# Side-chain replacements in a minibinder for ribosomal protein bS16c

The target is bS16c, a eukaryotic protein of the small ribosomal subunit. Its binding site combines a largely hydrophobic surface of helices and strands with a polar stretch near the C-terminus.

Target sequence: MVKLRLKRYGRKQQPSYRIVAMDSRSKRDGKAIEELGFYNPITNETRIDIAKILKRLKQGAQTTRTVKNILNEAQIIAKENS

The binder has 79 residues and meets this site with its first two helices.

Starting binder sequence: HLKEMLAQAIRDYEQFQRFIPYVKRLIRNAEGIYAADPEDDANMILVILLKIIGKQKEANLIRLGKKIKRLKRLVAAHQ

In silico complex, binder last:
């Protein structure tokens, strides 16, 4: 089973994040199966695959009905303006 | 015809404007989910993803606004 993780990089005052897909049995600092994106909240620099992240969130994690609804709405918004 | 291009750009702008409050509502809902269970990375990833989508929609509005300004100038120049 695959899960999504945030790996934090950068400085204490300027963190950045990589979003990765990992085996659910892997430890937190284990090897990623796939890199899905990069996000720097300070500079707003982003390089992410929105469609892949949405797909893996819907497939890989136990999600509540509310989270599934939010994911469906987000997918619609992301698609209509591409 | 420049006037037709301007009218279409204005309609596109208004359409993107309607998505902004909708995305903000989704972000607010996702932030509530994250606050209730911050241990799950998926909840924080959902918040990040929605914020990125919102910024993309805001960037599109800015781009369309610049296009509208340019088209208004061109329409005026053909007077």
């Amino acid at each position: 089973m695959v899960k999504l993780r945030l790996k934090r990089y950068g400085r204490k005052q300027q963190p950045s994040y990589r979003i990765v897909a990992m085996d659910s049995r892997s430890k937190r600092d284990g090897k990623a199966i796939e890199e899905l994106g990069f996000y720097n909240p300070i500079t707003n620099e982003t390089r992410i695959d929105i469609a892949k992240i949405l797909k893996r969130l819907k497939q890989g994690a136990q999600t509540t009905r509310t989270v599934k609804n939010i994911l469906n709405e987000a997918q619609i918004i992301a698609k209509e303006n591409s | 015809h420049l006037k037709e291009m301007l009218a279409q750009a204005i309609r596109d702008y208004e359409q993107f404007q309607r998505f902004i409050p909708y995305v903000k509502r989704l972000i607010r809902n996702a932030e509530g989910i994250y606050a209730a269970d911050p241990e799950d990375d998926a909840n924080m990833i959902l918040v990040i993803l929605l914020k990125i989508i919102g910024k993309q929609k805001e960037a599109n509005l800015i781009r369309l606004g610049k296009k509208i300004k340019r088209l208004k100038r061109l329409v005026a120049a053909h007077q």

Every structure and outcome here is computed, and none has been checked by experiment. Each variant is built on and compared with the baseline, meaning the best design so far.

## Leu49Arg

Predicted binding strength for the Leu49Arg variant is lower than for the baseline. Leu49, on binder helix 2, rests against target Ile50, Ile53 and Leu54, while the arginine variant cannot be placed reliably. This greasy patch probably accommodates a charge poorly, and leucine stays.

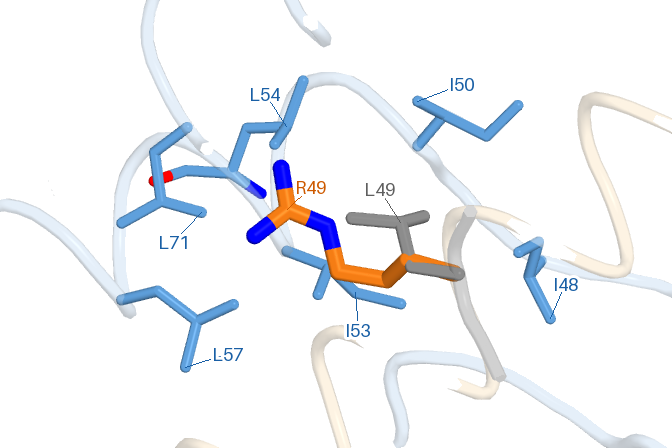
Leu49Arg is overlaid on the earlier pose near target Ile50, Ile53 and Leu54, with the old side chain gray, the new one orange and target residues blue. Only one of the repeated predictions is pictured each time, with dashes for its possible hydrogen bonds; a bond that most other predictions lack is treated as absent in the text.

## Leu26Phe and Ala30Trp

Together, Leu26Phe and Ala30Trp are predicted to hinder binding. On binder helix 1, Leu26 lies against target Glu73, and Ala30 grazes target Ile70. With both rings present, no dependable binding arrangement emerges. Crowding is plausible, but neither replacement can be blamed individually, and both are dropped.

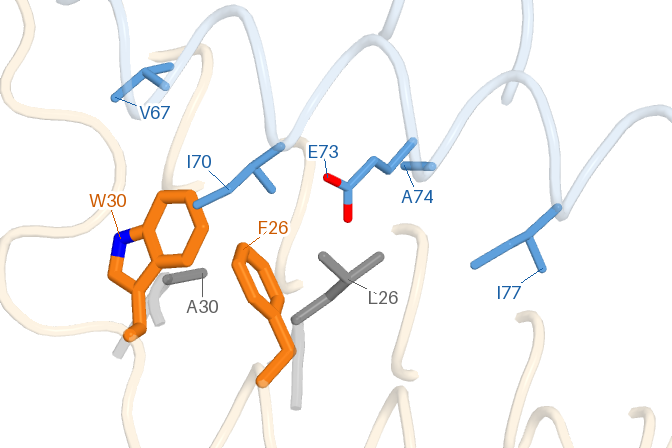
Leu26Phe and Ala30Trp are overlaid on the earlier pose beside target Val67, Ile70 and Glu73.

## Lys57Gln

Lys57Gln leaves the modelled binder about as sticky as before. Lys57, on helix 2, touches target Ile77 and hydrogen-bonds to its backbone. Glutamine bonds to target Asn81 instead, while binder Ile53 picks up contact with Ile77. The exchange seems even, and lysine is retained.

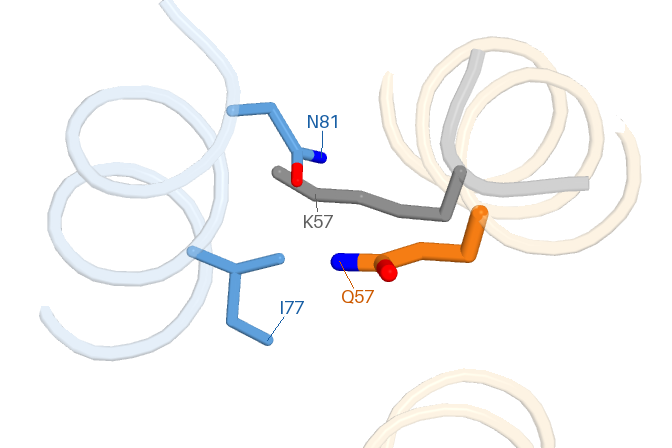
Lys57Gln is shown with target Ile77 and Asn81.

## Tyr22Arg

The Tyr22Arg variant is expected to bind more strongly than the baseline. Tyr22, on helix 1, hydrogen-bonds to target Glu73 and leans on it and Ile77. Arginine keeps the Ile77 contact and forms a salt bridge with Glu73, as binder Arg25 now does too. Pairing opposite charges likely explains the gain, and this becomes the baseline.

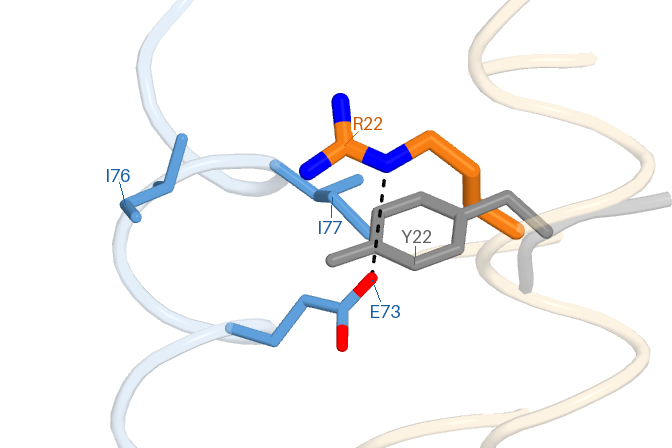
Tyr22Arg is shown with target Glu73, Ile76 and Ile77.

## Phe19Gln

For this binder, Phe19Gln helps predicted binding. On helix 1, the phenylalanine rests on target Ile77, whereas glutamine hydrogen-bonds to target Glu80 and Asn81. Binder Gln15 also bonds to Asn81 and binder Arg22 bridges to Glu80, although binder Leu50 leaves target Ile70. An amide, which both donates and accepts hydrogen bonds, seems to suit this polar tail. Gln19 is carried forward.

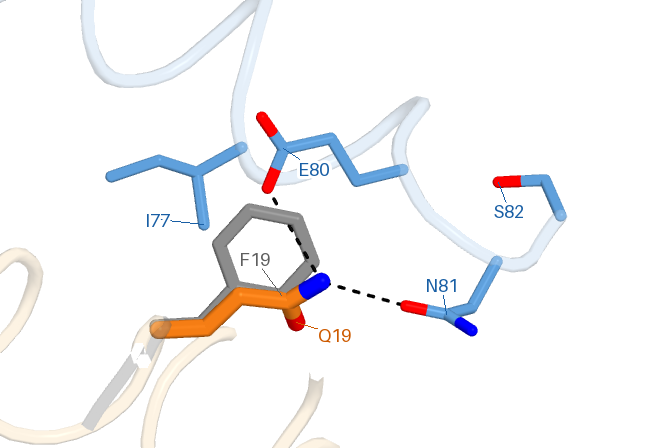
Phe19Gln appears beside target Ile77, Glu80 and Asn81.

## Ile52Thr

Ile52Thr renders the binder stickier in the prediction. Ile52, on helix 2, contacts target Tyr39, Thr46 and Ile48; threonine sits against target Ile48 and Ile50. Binder Met44, Leu46 and Leu50 gain contacts with target Tyr39, Val67 and Ile70, respectively. Meanwhile, binder Ile48 leaves target Leu6, and binder Lys55 loses its hydrogen bond to target Asn44. The smaller side chain may let the helix settle differently, and Thr52 joins the baseline.

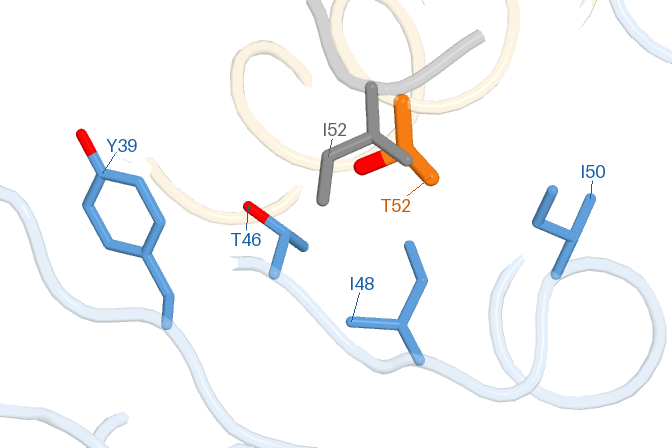
Ile52Thr appears among target Tyr39, Thr46, Ile48 and Ile50.

## Gln19Asn

Computed binding strength for Gln19Asn is roughly level with the baseline. Here both amides touch target Ile77 and hydrogen-bond to target Glu80. The shorter asparagine gives up packing against Glu80, while binder Gln15 gains a hydrogen bond to it. The two seem interchangeable in this setting, and the baseline is unchanged.

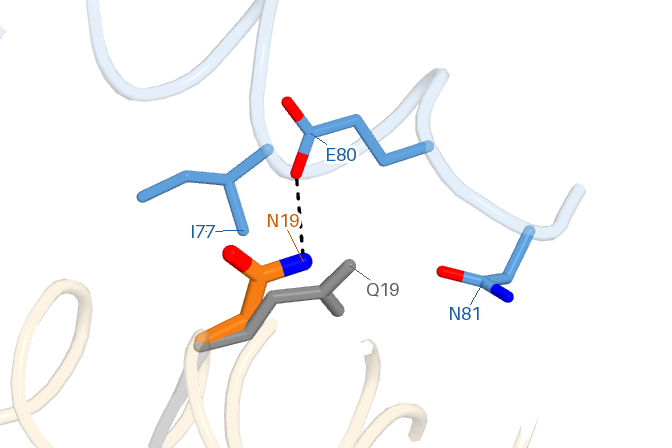
Gln19Asn is shown with target Ile77, Glu80 and Asn81.

## Phe16Thr

Phe16Thr is predicted to be about binding-neutral. Phe16, on helix 1, lies against target Asn81, whereas threonine finds no lasting partner. Binder Ile53 gains contact with target Ala78. The ring appears dispensable, but the baseline stays as it is.

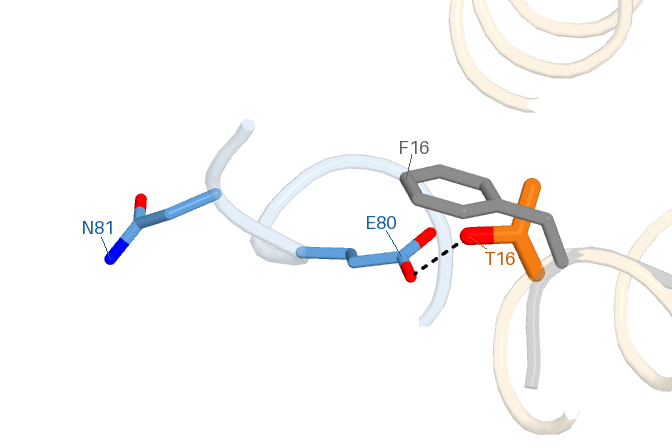
Phe16Thr appears near target Glu80 and Asn81.

## Leu26Arg

Leu26Arg makes the modelled binder less sticky. Leucine now covers target Ile70, Glu73 and Ala74. Arginine adds a salt bridge to Glu73 but loses Ala74, suggesting that a compact hydrophobic fit matters more here than another charge pair. Leucine is retained.

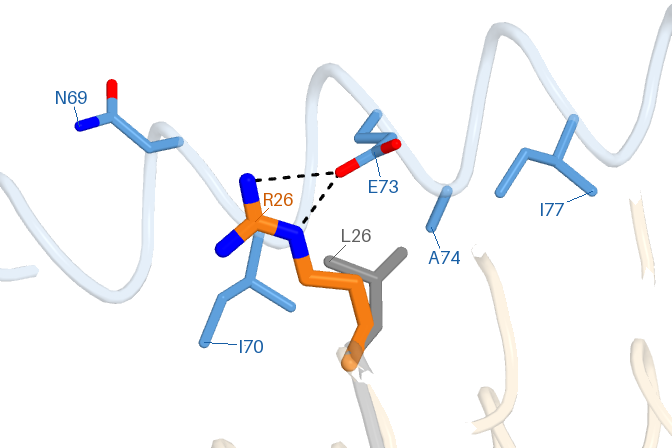
Leu26Arg is shown with target Ile70, Glu73 and Ala74.

## Leu46Pro

Predicted binding for Leu46Pro is far weaker than for the baseline. Leu46, on helix 2, nestles against target Val67, Ile70 and Leu71, while proline only brushes Val67. Binder Asp41 also loses its contact with target Arg5 and its bond to the target Leu6 backbone, and binder Ile45 leaves Leu6. Proline lacks the backbone NH used in helical hydrogen bonding, so it may distort the helix as well as remove packing. Leucine stays.

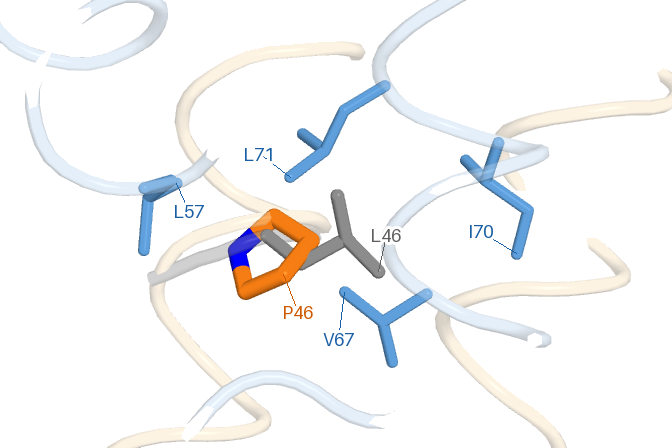
Leu46Pro appears beside target Val67, Ile70 and Leu71.

## Lys57Arg

For this binder, Lys57Arg hinders computed binding. Arginine preserves the hydrogen bond to the target Ile77 backbone but loses lysine's packing against that residue. The salt bridge from binder Arg25 to target Glu73 also disappears. Since the charge is unchanged, arginine's broader tip may be the problem, and lysine remains.

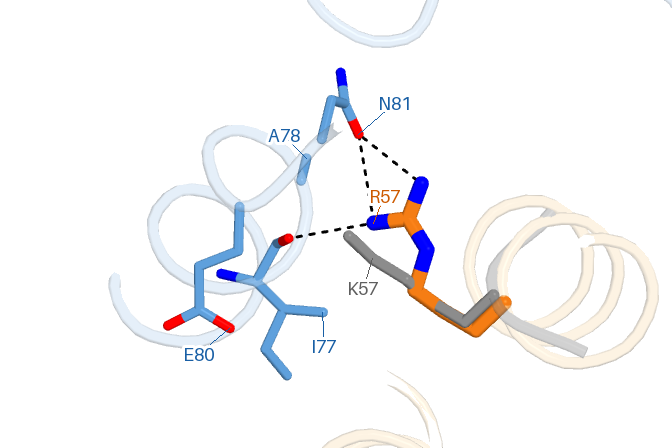
Lys57Arg is shown with target Ile77, Ala78, Glu80 and Asn81.

## Leu26Trp

Leu26Trp is expected to leave the binder less sticky. Tryptophan keeps leucine's partners and also reaches target Ile77. However, binder Arg22 loses Ile77 and its bridge to target Glu80, and binder Arg25 loses its bridge to target Glu73. The large ring seems to gain contact at its neighbours' expense, and it is not kept.

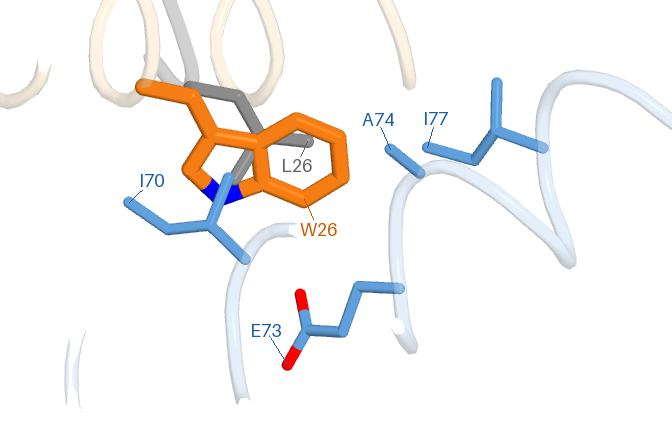
Leu26Trp appears among target Ile70, Glu73, Ala74 and Ile77.

## Phe16Thr and Gln19Asn

With Phe16Thr and Gln19Asn together, predicted binding strength is higher than for the baseline. Thr16 hydrogen-bonds to target Asn81, which phenylalanine simply rested against, and Asn19 keeps the target Ile77 contact and Glu80 hydrogen bond. Binder Asp12 now touches Asn81 and bonds to it through its own backbone. Binder Gln15 settles against Glu80, while binder Ile33 leaves target Val67.

Each replacement alone is about neutral, so the benefit depends on the pairing. Perhaps shortening both side chains lets the target's tail lie closer to helix 1. Both enter the baseline.

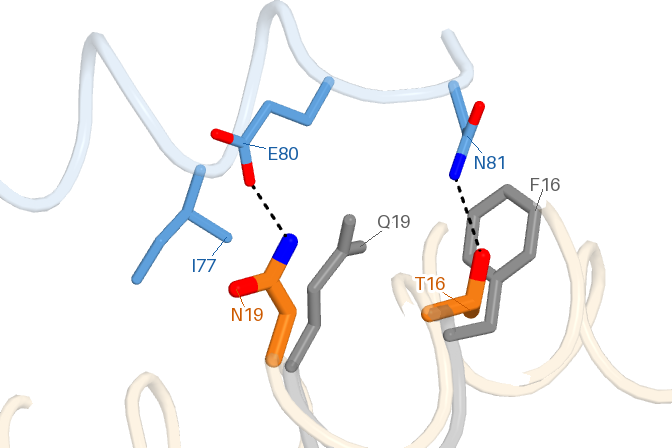
Phe16Thr and Gln19Asn are shown with target Ile77, Glu80 and Asn81.

## Ile45Trp

Ile45Trp severely hinders predicted binding. Ile45, on helix 2, sits on the target's strand residues Leu4, Arg5, Leu6 and Ile19. Tryptophan adds a hydrogen bond to the Leu4 backbone but loses Arg5, and binder Asp41 loses its hold on Arg5 and Leu6. The bulky ring probably pushes this end of the helix away from the strand. Isoleucine stays.

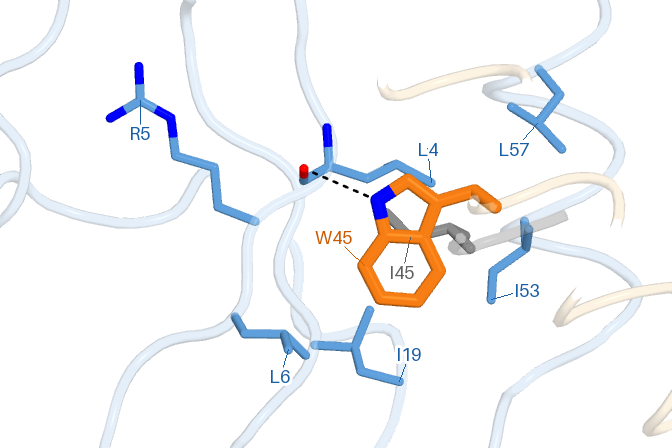
Ile45Trp appears beside target Leu4, Arg5, Leu6 and Ile19.

## Leu49Ala

Leu49Ala renders the modelled binder neither noticeably more nor less sticky. Leucine fits against target Ile50, Ile53 and Leu54, whereas alanine only skims target Ile48, Ile53 and Leu54. Binder Leu46 trades target Val67 for Leu57. The contacts do not explain why the lost packing costs so little, though the position evidently accepts a small nonpolar group more readily than arginine. The baseline keeps leucine.

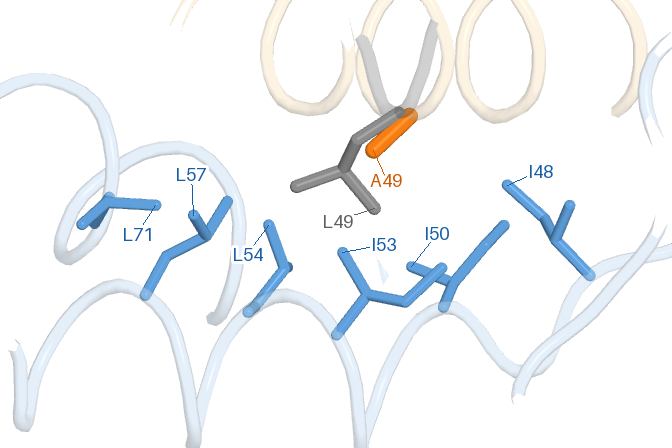
Leu49Ala is shown with target Ile48, Ile50, Ile53 and Leu54.

## Asp12Gln

Computed binding strength for Asp12Gln seems level with the baseline. Either residue, on helix 1, touches target Asn81 and hydrogen-bonds to it through the binder backbone. A main-chain bond need not depend on the side chain, which may explain the tolerance. Aspartate remains.

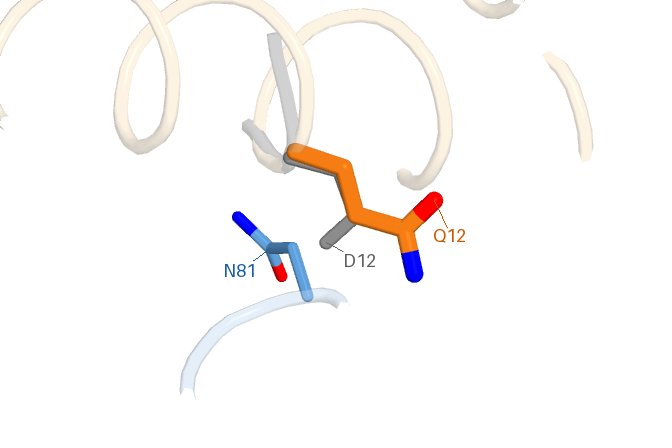
Asp12Gln appears next to target Asn81.

## Arg22Met and Ile48Phe

Arg22Met and Ile48Phe together are expected to hinder binding. Methionine keeps contact with target Ile77 but cannot form arginine's salt bridges to target Glu73 and Glu80. On helix 2, phenylalanine retains target Tyr39 and adds target Leu6. Binder Met44 loses Tyr39, and binder Ile33 regains target Val67. The missing charge pairs are a plausible cause, but neither replacement is tested alone. Neither is kept.

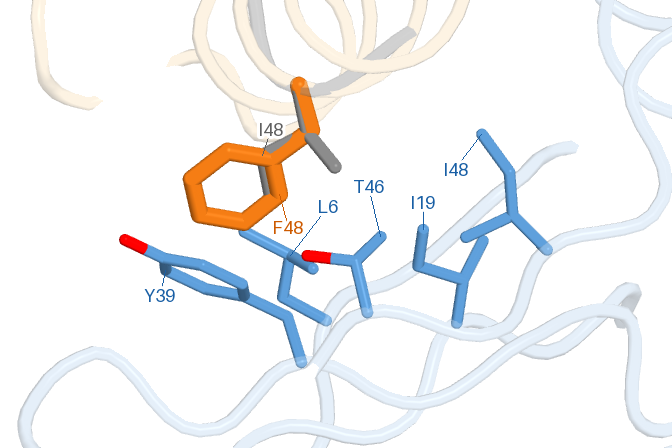
Ile48Phe is shown with target Leu6, Ile19 and Tyr39.

## Leu50Ile

Leu50Ile leaves predicted stickiness essentially unchanged. Both isomers reach from helix 2 to target Ile70, and binder Asn29, Ile33 and Ile53 gain contacts with target Ile70, Val67 and Ala74, respectively. Similar size and hydrophobicity probably make the two equivalent, and leucine stays.

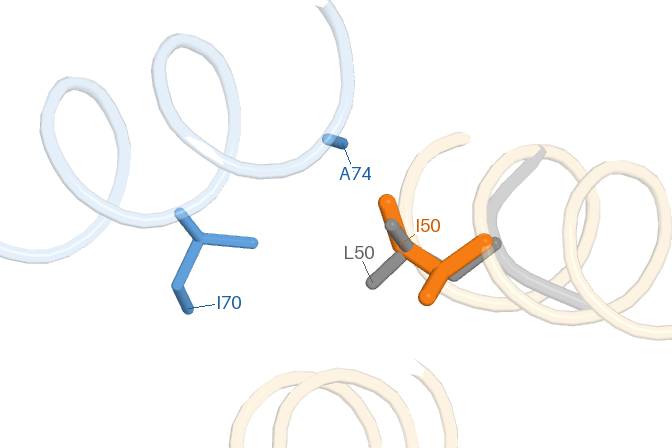
Leu50Ile appears beside target Ile70 and Ala74.

## Leu50His

Predicted binding strength for Leu50His falls far below that of the baseline. Histidine keeps target Ile70 and adds target Ala74, and binder Asn29 also reaches Ile70, so contacts alone do not explain the drop. Burying a polar ring without a hydrogen-bond partner may be costly. Leucine is retained.

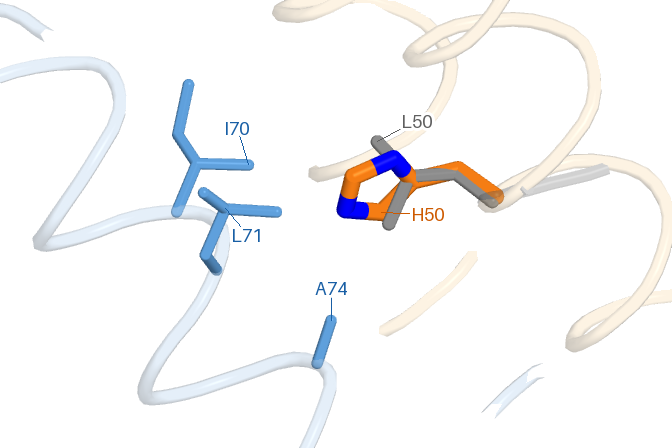
Leu50His is shown with target Ile70, Leu71 and Ala74.

## The resulting design

The best design overall is the baseline established by Phe16Thr with Gln19Asn. Relative to the start, it carries Phe16Thr, Phe19Asn, Tyr22Arg and Ile52Thr. Its predicted binding is far better, and its interface is modelled with confidence.

Final binder sequence: HLKEMLAQAIRDYEQTQRNIPRVKRLIRNAEGIYAADPEDDANMILVILLKTIGKQKEANLIRLGKKIKRLKRLVAAHQ

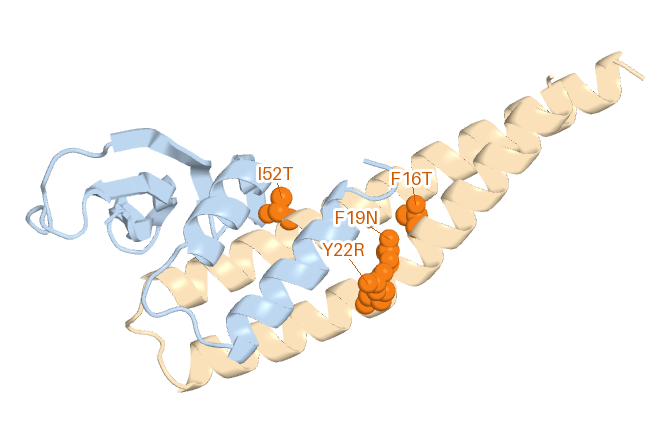
The whole complex shows the target in pale blue and the binder in pale orange, with Phe16Thr, Phe19Asn, Tyr22Arg and Ile52Thr as orange spheres.

## What this target wants from a binder

The predictions favor medium-sized aliphatic side chains at the hydrophobic centre: binder Ile45 on the target's strands, and binder Leu26, Leu46 and leucine or isoleucine at position 50 around target Ile70. Threonine is preferred to isoleucine at binder position 52. Binder Asp41 bonds to the target Leu6 backbone, and losing that bond accompanies some of the largest setbacks.

Along the polar edge, they favor arginine at binder position 22, facing target Glu73 and Glu80. Short hydrogen-bonding side chains, binder Thr16 and Asn19 in combination, suit the target's Glu80 and Asn81. The binder tolerates glutamine at position 12 or 57 and alanine at 49.

The predictions disfavor tryptophan at binder position 26 or 45, proline at 46, histidine at 50, and arginine at 26, 49 or 57. An added contact appears useful only when the side chain suits its surroundings and leaves the important neighbouring interactions in place.